The target is a glutaredoxin domain-containing protein.

Target sequence: MVKMSSTGISERGQRRGMRRMRTLSQVSEQLESAETDFLLFSQTICPYCTRAERTLDAHGLTYTEVNLDHHDGLREAVVAETKHRTVPVVFDLRGNEPVFVGGSDHLLEYL

Starting binder: QLEKEFNRPYNFLREKGLLAGEGPPPEPGSSENPPLPKKVIEALKKDPNLMDELIKVLAESDPEYTEKDKEKTKEKVKEFVKYHLEKLAQ

This is the structural model for those sequences.
Amino acid sequence: MVKMSSTGISERGQRRGMRRMRTLSQVSEQLESAETDFLLFSQTICPYCTRAERTLDAHGLTYTEVNLDHHDGLREAVVAETKHRTVPVVFDLRGNEPVFVGGSDHLLEYL
Amino acid sequence: QLEKEFNRPYNFLREKGLLAGEGPPPEPGSSENPPLPKKVIEALKKDPNLMDELIKVLAESDPEYTEKDKEKTKEKVKEFVKYHLEKLAQ
Repeated sequence: MVKMSSTGISERGQRRGMRRMRTLSQVSEQLESAETDFLLFSQTICPYCTRAERTLDAHGLTYTEVNLDHHDGLREAVVAETKHRTVPVVFDLRGNEPVFVGGSDHLLEYL
Repeated sequence: QLEKEFNRPYNFLREKGLLAGEGPPPEPGSSENPPLPKKVIEALKKDPNLMDELIKVLAESDPEYTEKDKEKTKEKVKEFVKYHLEKLAQ
């Protein structure tokens, strides 16, 4: 039986405090709320995002798409955290912590 | 050659003057897409033929581009225009 009680709270408290949620809350909120295998930060017109999504589909992996054109400030936050100025910006969420994969080419090599 | 074809929608927007004047031009040839300026969205709102031309360019630039992909792209643009209109209404 899963218990998030005292043990889970203690570990989560340390990780949340260490990440300084104030500055990274926009990116962290998206990563933490996603329940899929991967998350892609994208934009409205993005052929390489489409390519990345097809790659994930071909591998049977699920993904959440977050369109940066719909969120004030989120693009700047993603650049600050990853130093990646273009889309897609791909994260692997399958483990205990999100793993920054990179862009479309990095995803192809990652898989 | 395939990477060059994935950049054709950006070249189309650049030829329309929608990517100029916002600072250094994006680096062409990468397998990644640079940010879209806000004026691209404004142009799509004002010019229904621009939407059709963009969809045509997307279809021509990707040999695997399907009717499903076309409809998904139209929905993304429609959602973005709707989002902007709702923000202005507030």

All structures and changes in binding described here are computed predictions, not measurements.

## Trial 1: L58E

Leu58, in the binder's third helix, grazes the target's Pro47. With L58E, the binder is predicted to be weaker than the reference, at this point the starting design. No reliable pose emerges, perhaps because a charge is poorly accommodated beside the nonpolar proline.

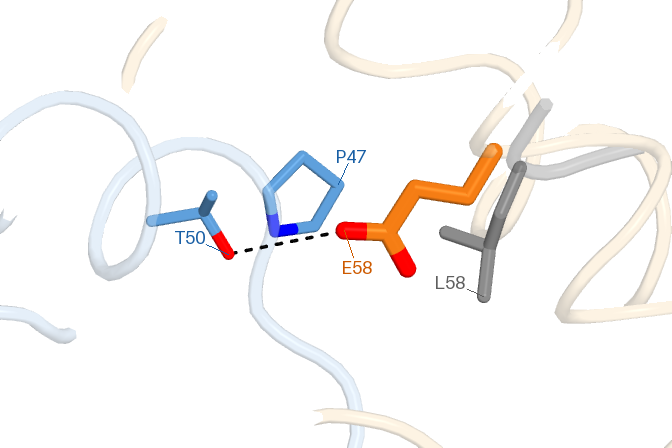
L58E near the target's Pro47 and Thr50, with the old side chain in gray, the new one in orange and target residues in blue. Each close-up shows one of several predicted models, with close polar atoms joined by dashes; the description keeps to bonds found in a majority of the models.

## Trial 2: L54V and Y83A

The binder's Leu54 rests against the target's Ile45, and its Tyr83 against the target's His70. Predicted binding under L54V and Y83A is impaired, and the pose becomes uncertain. Both mutations shrink a packing side chain, so either could be responsible.

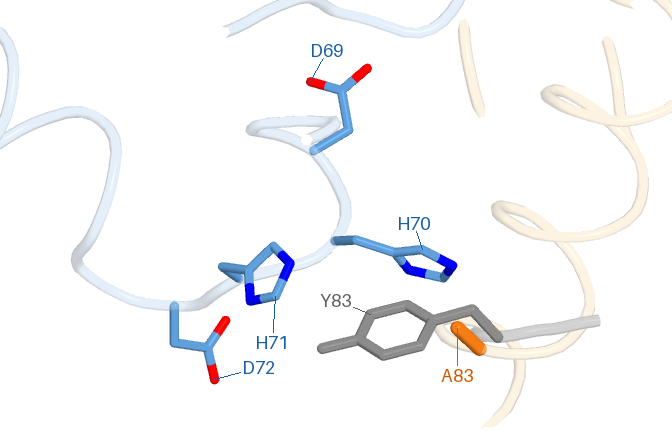
Y83A beside the target's Asp69, His70, His71 and Asp72.

## Trial 3: D62E

Asp62, in a binder loop, forms a salt bridge with the target's Arg54. Once D62E is made, the modelled interaction is undermined, with no dependable pose. The charge is unchanged, which suggests that aspartate's shorter reach matters.

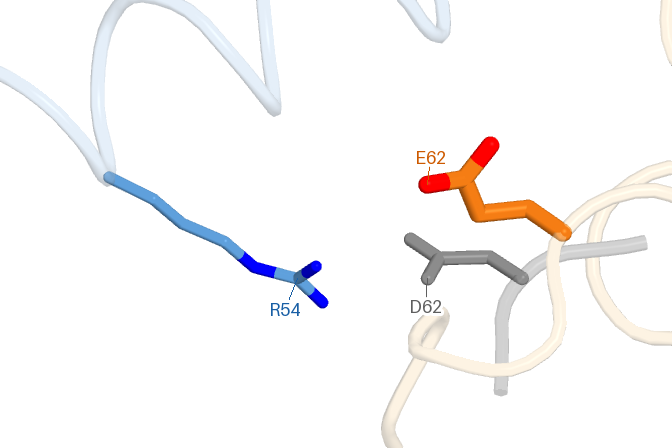
D62E and the target's Arg54.

## Trial 4: F6V

Phe6, in the binder's first helix, lies against the target's Pro47, Tyr48 and Arg51. In the presence of F6V, predicted binding appears unaffected, and the reference stays. Valine reaches the same residues, and the binder's Lys72 gains a salt bridge to the target's Glu65. An aromatic ring seems dispensable here.

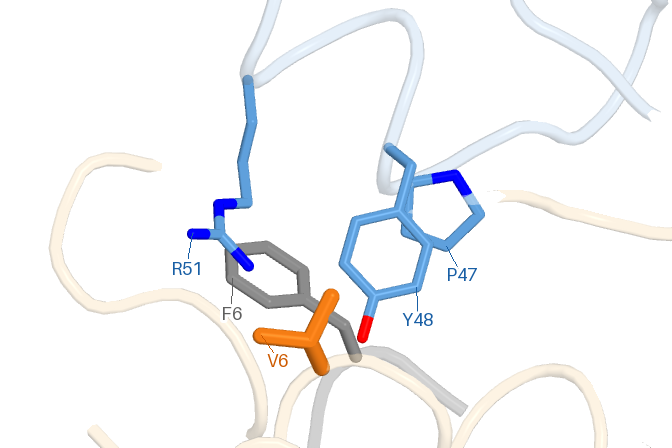
F6V with the target's Pro47, Tyr48 and Arg51.

## Trial 5: P34R and Y65I

In the binder's loops, the Pro34 backbone hydrogen-bonds to the target's Gln43, and Tyr65 brushes the target's Arg54. With P34R and Y65I, predicted affinity rises, and this variant becomes the reference.

Arg34 only skims the target's Gln43 and Arg75, and Ile65 remains marginal, but the pose shifts. The binder's Pro9 and Tyr10 now pack against the target's Ile45, and its Ser30 replaces Glu32 against the target's Thr86. Its Ser31 and Asn33 lose their packing with the target's Tyr48 and Cys46, respectively. The gain probably comes from this rearrangement, and neither mutation can be credited alone.

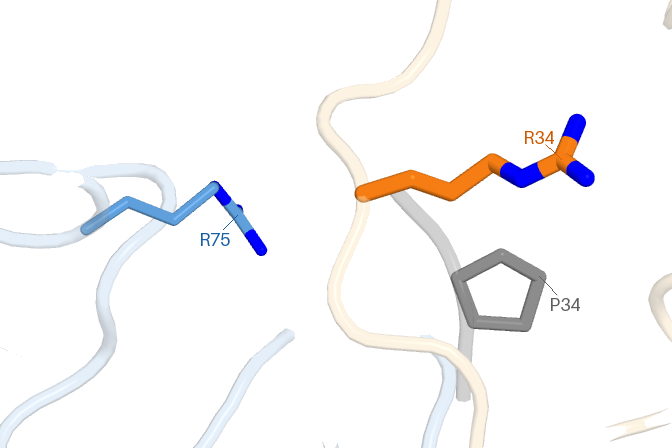
P34R near the target's Arg75, with the two designs superimposed.

## Trial 6: P35L

The binder's loop residue Pro35 sits against the target's Arg75. The binder with P35L is predicted to be weaker than the reference and has no reliable pose. In this arrangement, the loop may depend on proline's rigidity.

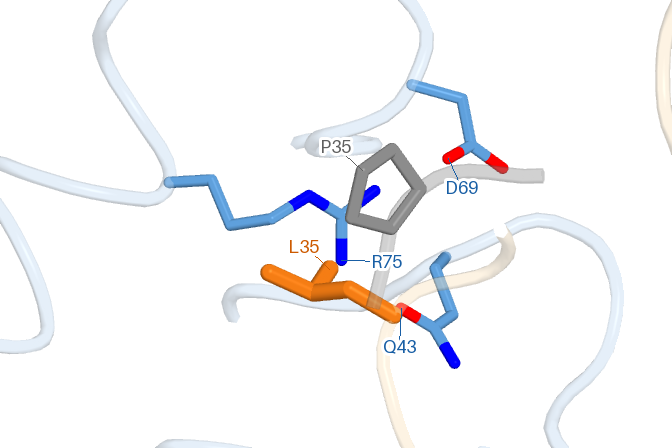
P35L overlaid near the target's Gln43, Asp69 and Arg75.

## Trial 7: K87Y

Lys87, in the binder's fourth helix, makes a salt bridge with the target's Asp72. Predicted binding under K87Y is severely impaired, and the placement is uncertain. Neutral tyrosine cannot replace the charge pair, which likely secures this end of the helix.

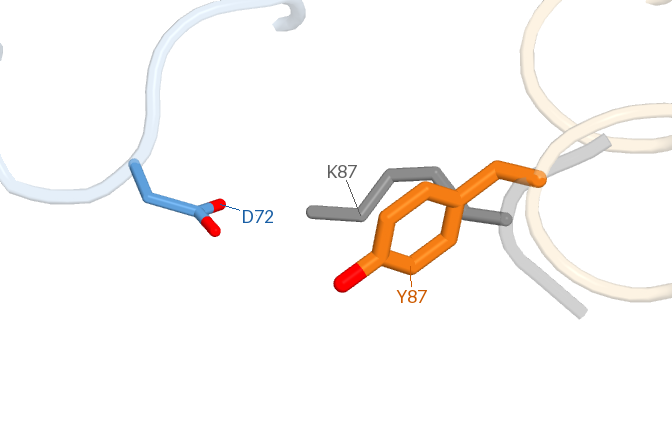
K87Y and the target's Asp72.

## Trial 8: K4T and E64Y

The binder's Lys4 has no steady target contact, while its loop residue Glu64 forms a salt bridge with the target's Arg54. Once K4T and E64Y are made, the modelled interaction is undermined, leaving no trustworthy pose. Losing the acid is the likelier cause, though threonine could also destabilize the first helix.

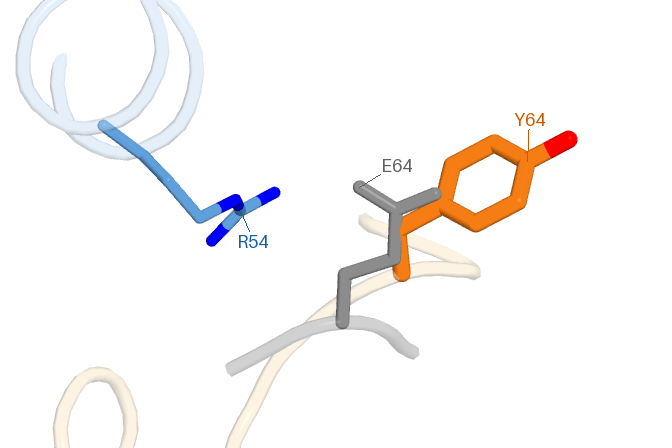
E64Y and the target's Arg54.

## Trial 9: P9G and Y10R

The binder's Pro9 packs against the target's Ile45 and Pro47. Its Tyr10 also covers Ile45, hydrogen-bonding to that residue's backbone and to the target's Gln43. In the presence of P9G and Y10R, predicted binding appears diminished. Both new residues make only glancing contact. A new salt bridge from the binder's Lys68 to the target's Asp57 apparently cannot offset the lost packing and hydrogen bonds.

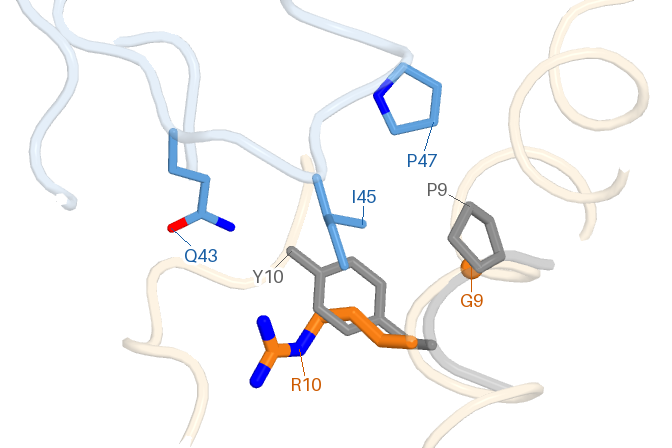
P9G and Y10R beside the target's Gln43, Ile45 and Pro47.

## Trial 10: E64S and I65E

The binder's Glu64 pairs with the target's Arg54, which its Ile65 only brushes. With E64S and I65E, predicted affinity falls sharply, and no clear pose remains. The loop keeps its net charge, so the acid's exact position may matter.

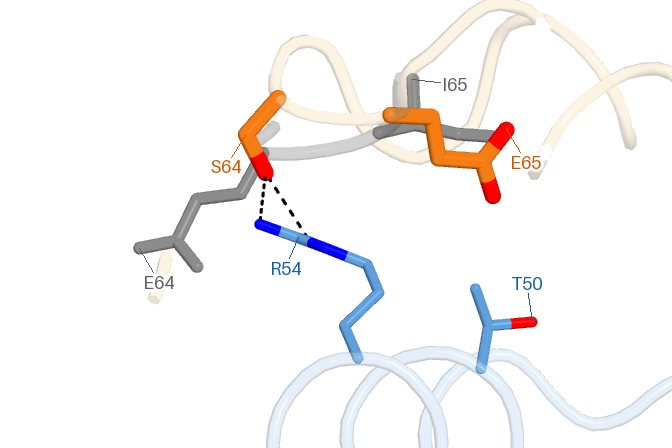
E64S and I65E near the target's Thr50 and Arg54.

## Trial 11: R34L and E64K

The binder's Arg34 lightly touches the target's Gln43 and Arg75, and its Glu64 bridges to the target's Arg54. The binder with R34L and E64K is predicted to be much weaker than the reference, without a dependable pose. Repulsion between lysine and Arg54 is plausible, but R34L may contribute.

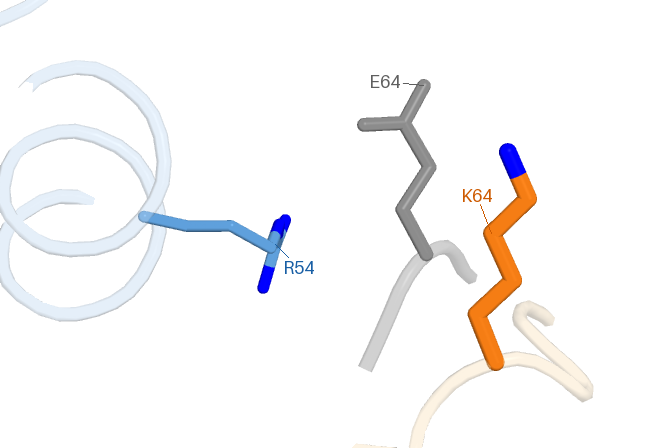
E64K overlaid near the target's Arg54.

## Trial 12: P9I and P35D

The binder's Pro9 contacts the target's Ile45 and Pro47, and its Pro35 contacts the target's Arg75. Predicted binding under P9I and P35D is greatly impaired, and the pose is unresolved. Aspartate might seem suited to Arg75, but replacing both prolines may disturb the backbone shape.

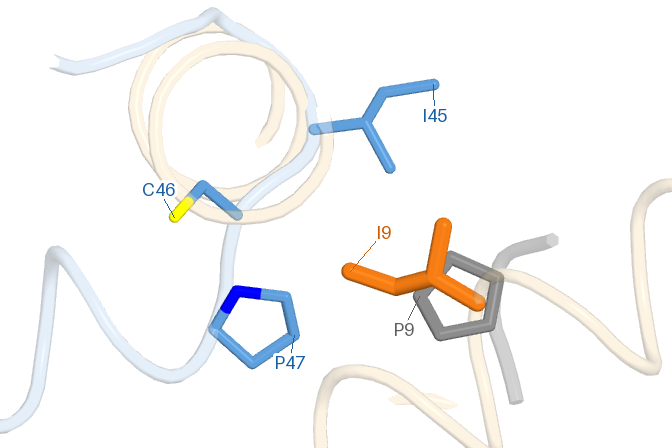
P9I overlaid near the target's Ile45, Cys46 and Pro47.

## Trial 13: F6I and E64D

The binder's Phe6 lies against the target's Pro47, Tyr48 and Arg51, and its Glu64 pairs with the target's Arg54. Once F6I and E64D are made, the modelled interaction is undermined. Ile6 loses Arg51, Asp64 scarcely reaches Arg54, and the binder's Pro9 comes away from Pro47. Since valine is tolerated at position 6 in the starting design, the shortened acid is the stronger suspect.

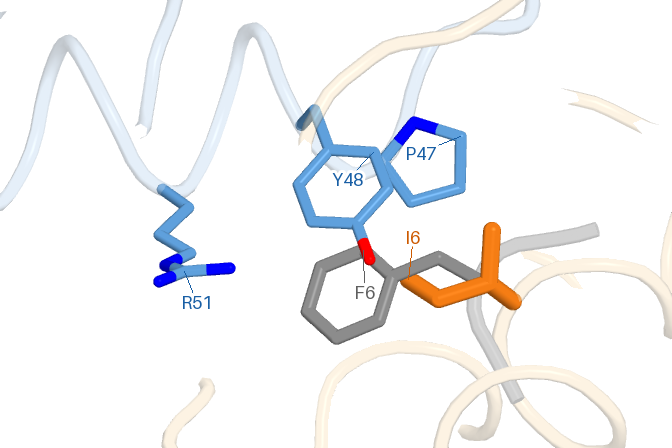
F6I with the target's Pro47, Tyr48 and Arg51.

## Trial 14: D62K

The binder's Asp62 is salt-bridged to the target's Arg54. In the presence of D62K, predicted binding appears greatly diminished, with no reliable pose. Lysine probably turns attraction into repulsion, consistent with a larger loss than under D62E.

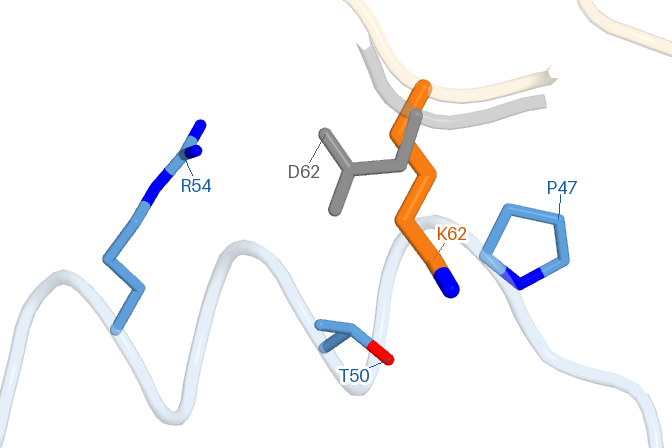
D62K near the target's Pro47, Thr50 and Arg54.

## Trial 15: L13V and E32D

The binder's Leu13 grazes the target's Ile45, and its Glu32 backbone hydrogen-bonds to the target's Gln43. With L13V and E32D, predicted affinity falls steeply, and the pose is uncertain. These modest contacts do not explain so large a loss.

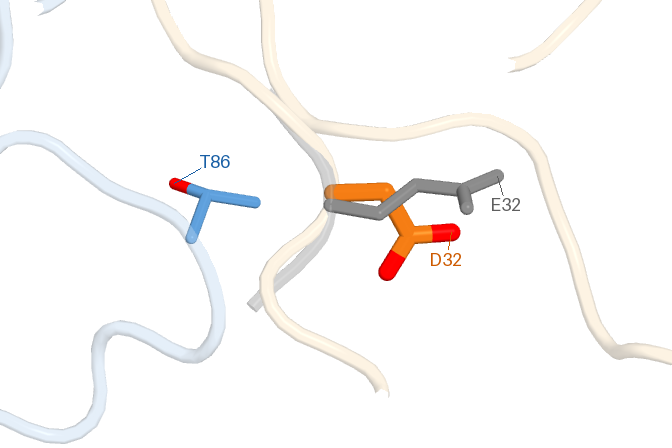
E32D near the target's Thr86.

## Trial 16: L36N

The binder's loop residue Leu36 packs against the target's Ile45. The binder with L36N is predicted to be stronger than the reference and replaces it.

Asn36 makes no steady target contact, and the pose shifts again. The binder's Leu13 settles onto Ile45 as its Pro9 leaves. Its Tyr10 gives up the hydrogen bonds to the target's Gln43 and Ile45 and packs against the target's Pro47. The binder's Arg34 approaches the target's Arg75 despite their like charges. Removing leucine may let the first helix seat better.

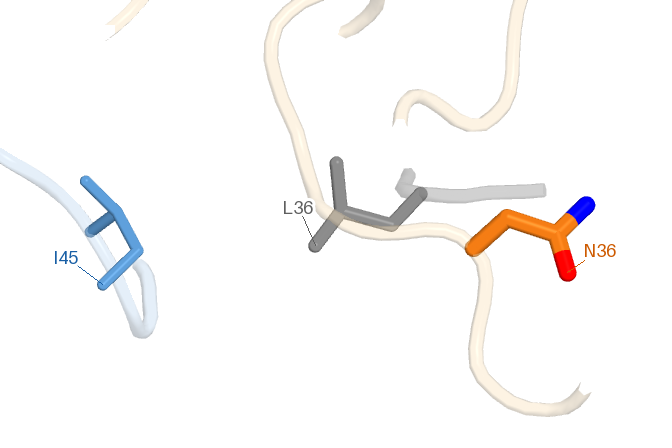
L36N and the target's Ile45.

## Trial 17: P35L and M51I

The binder's Pro35 now only skims the target's Ile45 and Asp69, and its Met51, in the third helix, has no steady target contact. Predicted binding under P35L and M51I is greatly improved, and the variant becomes the reference.

Leu35 packs against the target's Thr44 and Ile45, and the binder's Lys76 gains a hydrogen bond to the backbone of the target's Gln43. Ile51 makes no steady target contact. The contrast with trial 6 suggests that the shifted pose gives leucine a nonpolar surface to cover, although M51I may also help from within the binder.

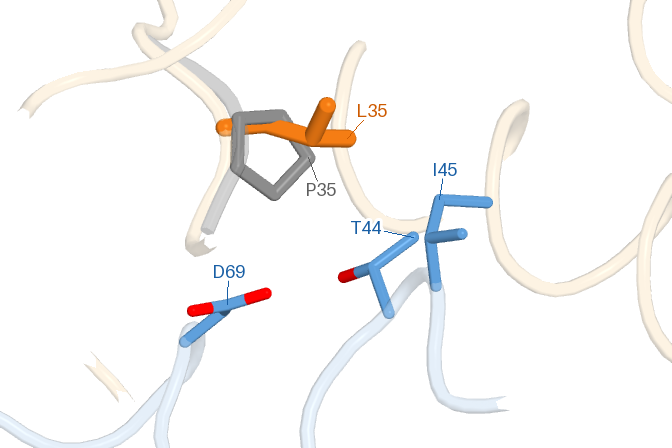
P35L with the target's Thr44, Ile45 and Asp69.

## Trial 18: F6Y and S31L

The binder's Phe6 contacts the target's Pro47 and Tyr48. Its Ser31 rests against the target's Arg75 and makes a backbone hydrogen bond with the target's Arg85. Once F6Y and S31L are made, the modelled interaction is preserved, and the reference stays.

Both residues keep their contacts, and Leu31 adds packing against Arg85. The binder's Glu3 moves away from the target's like-charged Asp105, but its Glu64 loses packing with the target's Arg54, and its Lys76 loses the new hydrogen bond. These changes may cancel out.

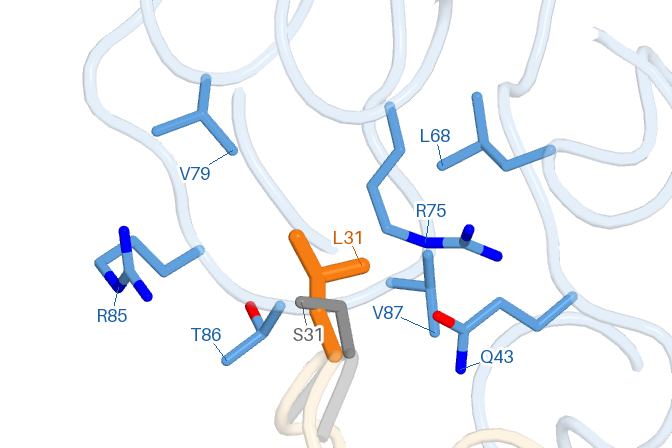
S31L among target residues including Arg75, Arg85, Thr86 and Val87.

## What the target wants

The best design comes from trial 17 and carries P34R, P35L, L36N, M51I and Y65I. Its interface is confidently modelled, and it is predicted to bind far better than the start.

Final binder: QLEKEFNRPYNFLREKGLLAGEGPPPEPGSSENRLNPKKVIEALKKDPNLIDELIKVLAESDPEITEKDKEKTKEKVKEFVKYHLEKLAQ

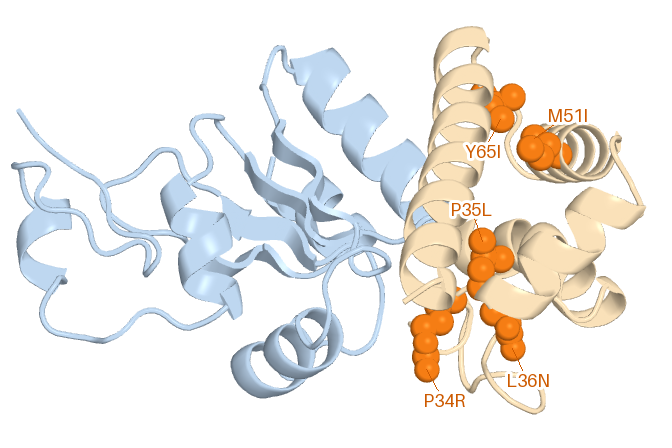
The final complex, with the target in pale blue, the binder in pale orange and side chains that differ from the start as orange spheres.

The predictions favor nonpolar cover over the target's Thr44, Ile45, Pro47 and Tyr48, supplied by the binder's Phe6, Pro9, Tyr10, Leu13, Leu35 and Leu54. Position 6 accepts valine or tyrosine in the settings tried. The neighboring loop depends on context: polar Asn36 is preferred to leucine, while Leu35 is favored only alongside Asn36 and Ile51. Backbone hydrogen bonds from the binder's Gly29 and Ser31 hold the target's Val87 and Arg85.

They also favor acids around the target's Arg54, provided by the binder's Asp62, Glu64 and Asp69. Position 62 prefers aspartate, and every replacement of Glu64 fares worse, though always alongside another mutation. On the fourth helix, the binder's Lys72 and Lys76 meet the target's Glu53 and Glu65, and its Lys87 meets the target's Asp72. Its aromatic Phe80 and Tyr83 cover the target's Thr44, Asp69 and His70.

The predictions argue against putting positive charge opposite the target's Arg54, resizing or moving the acids there, removing the binder's Lys87, or placing glutamate at binder position 58 beside the target's Pro47.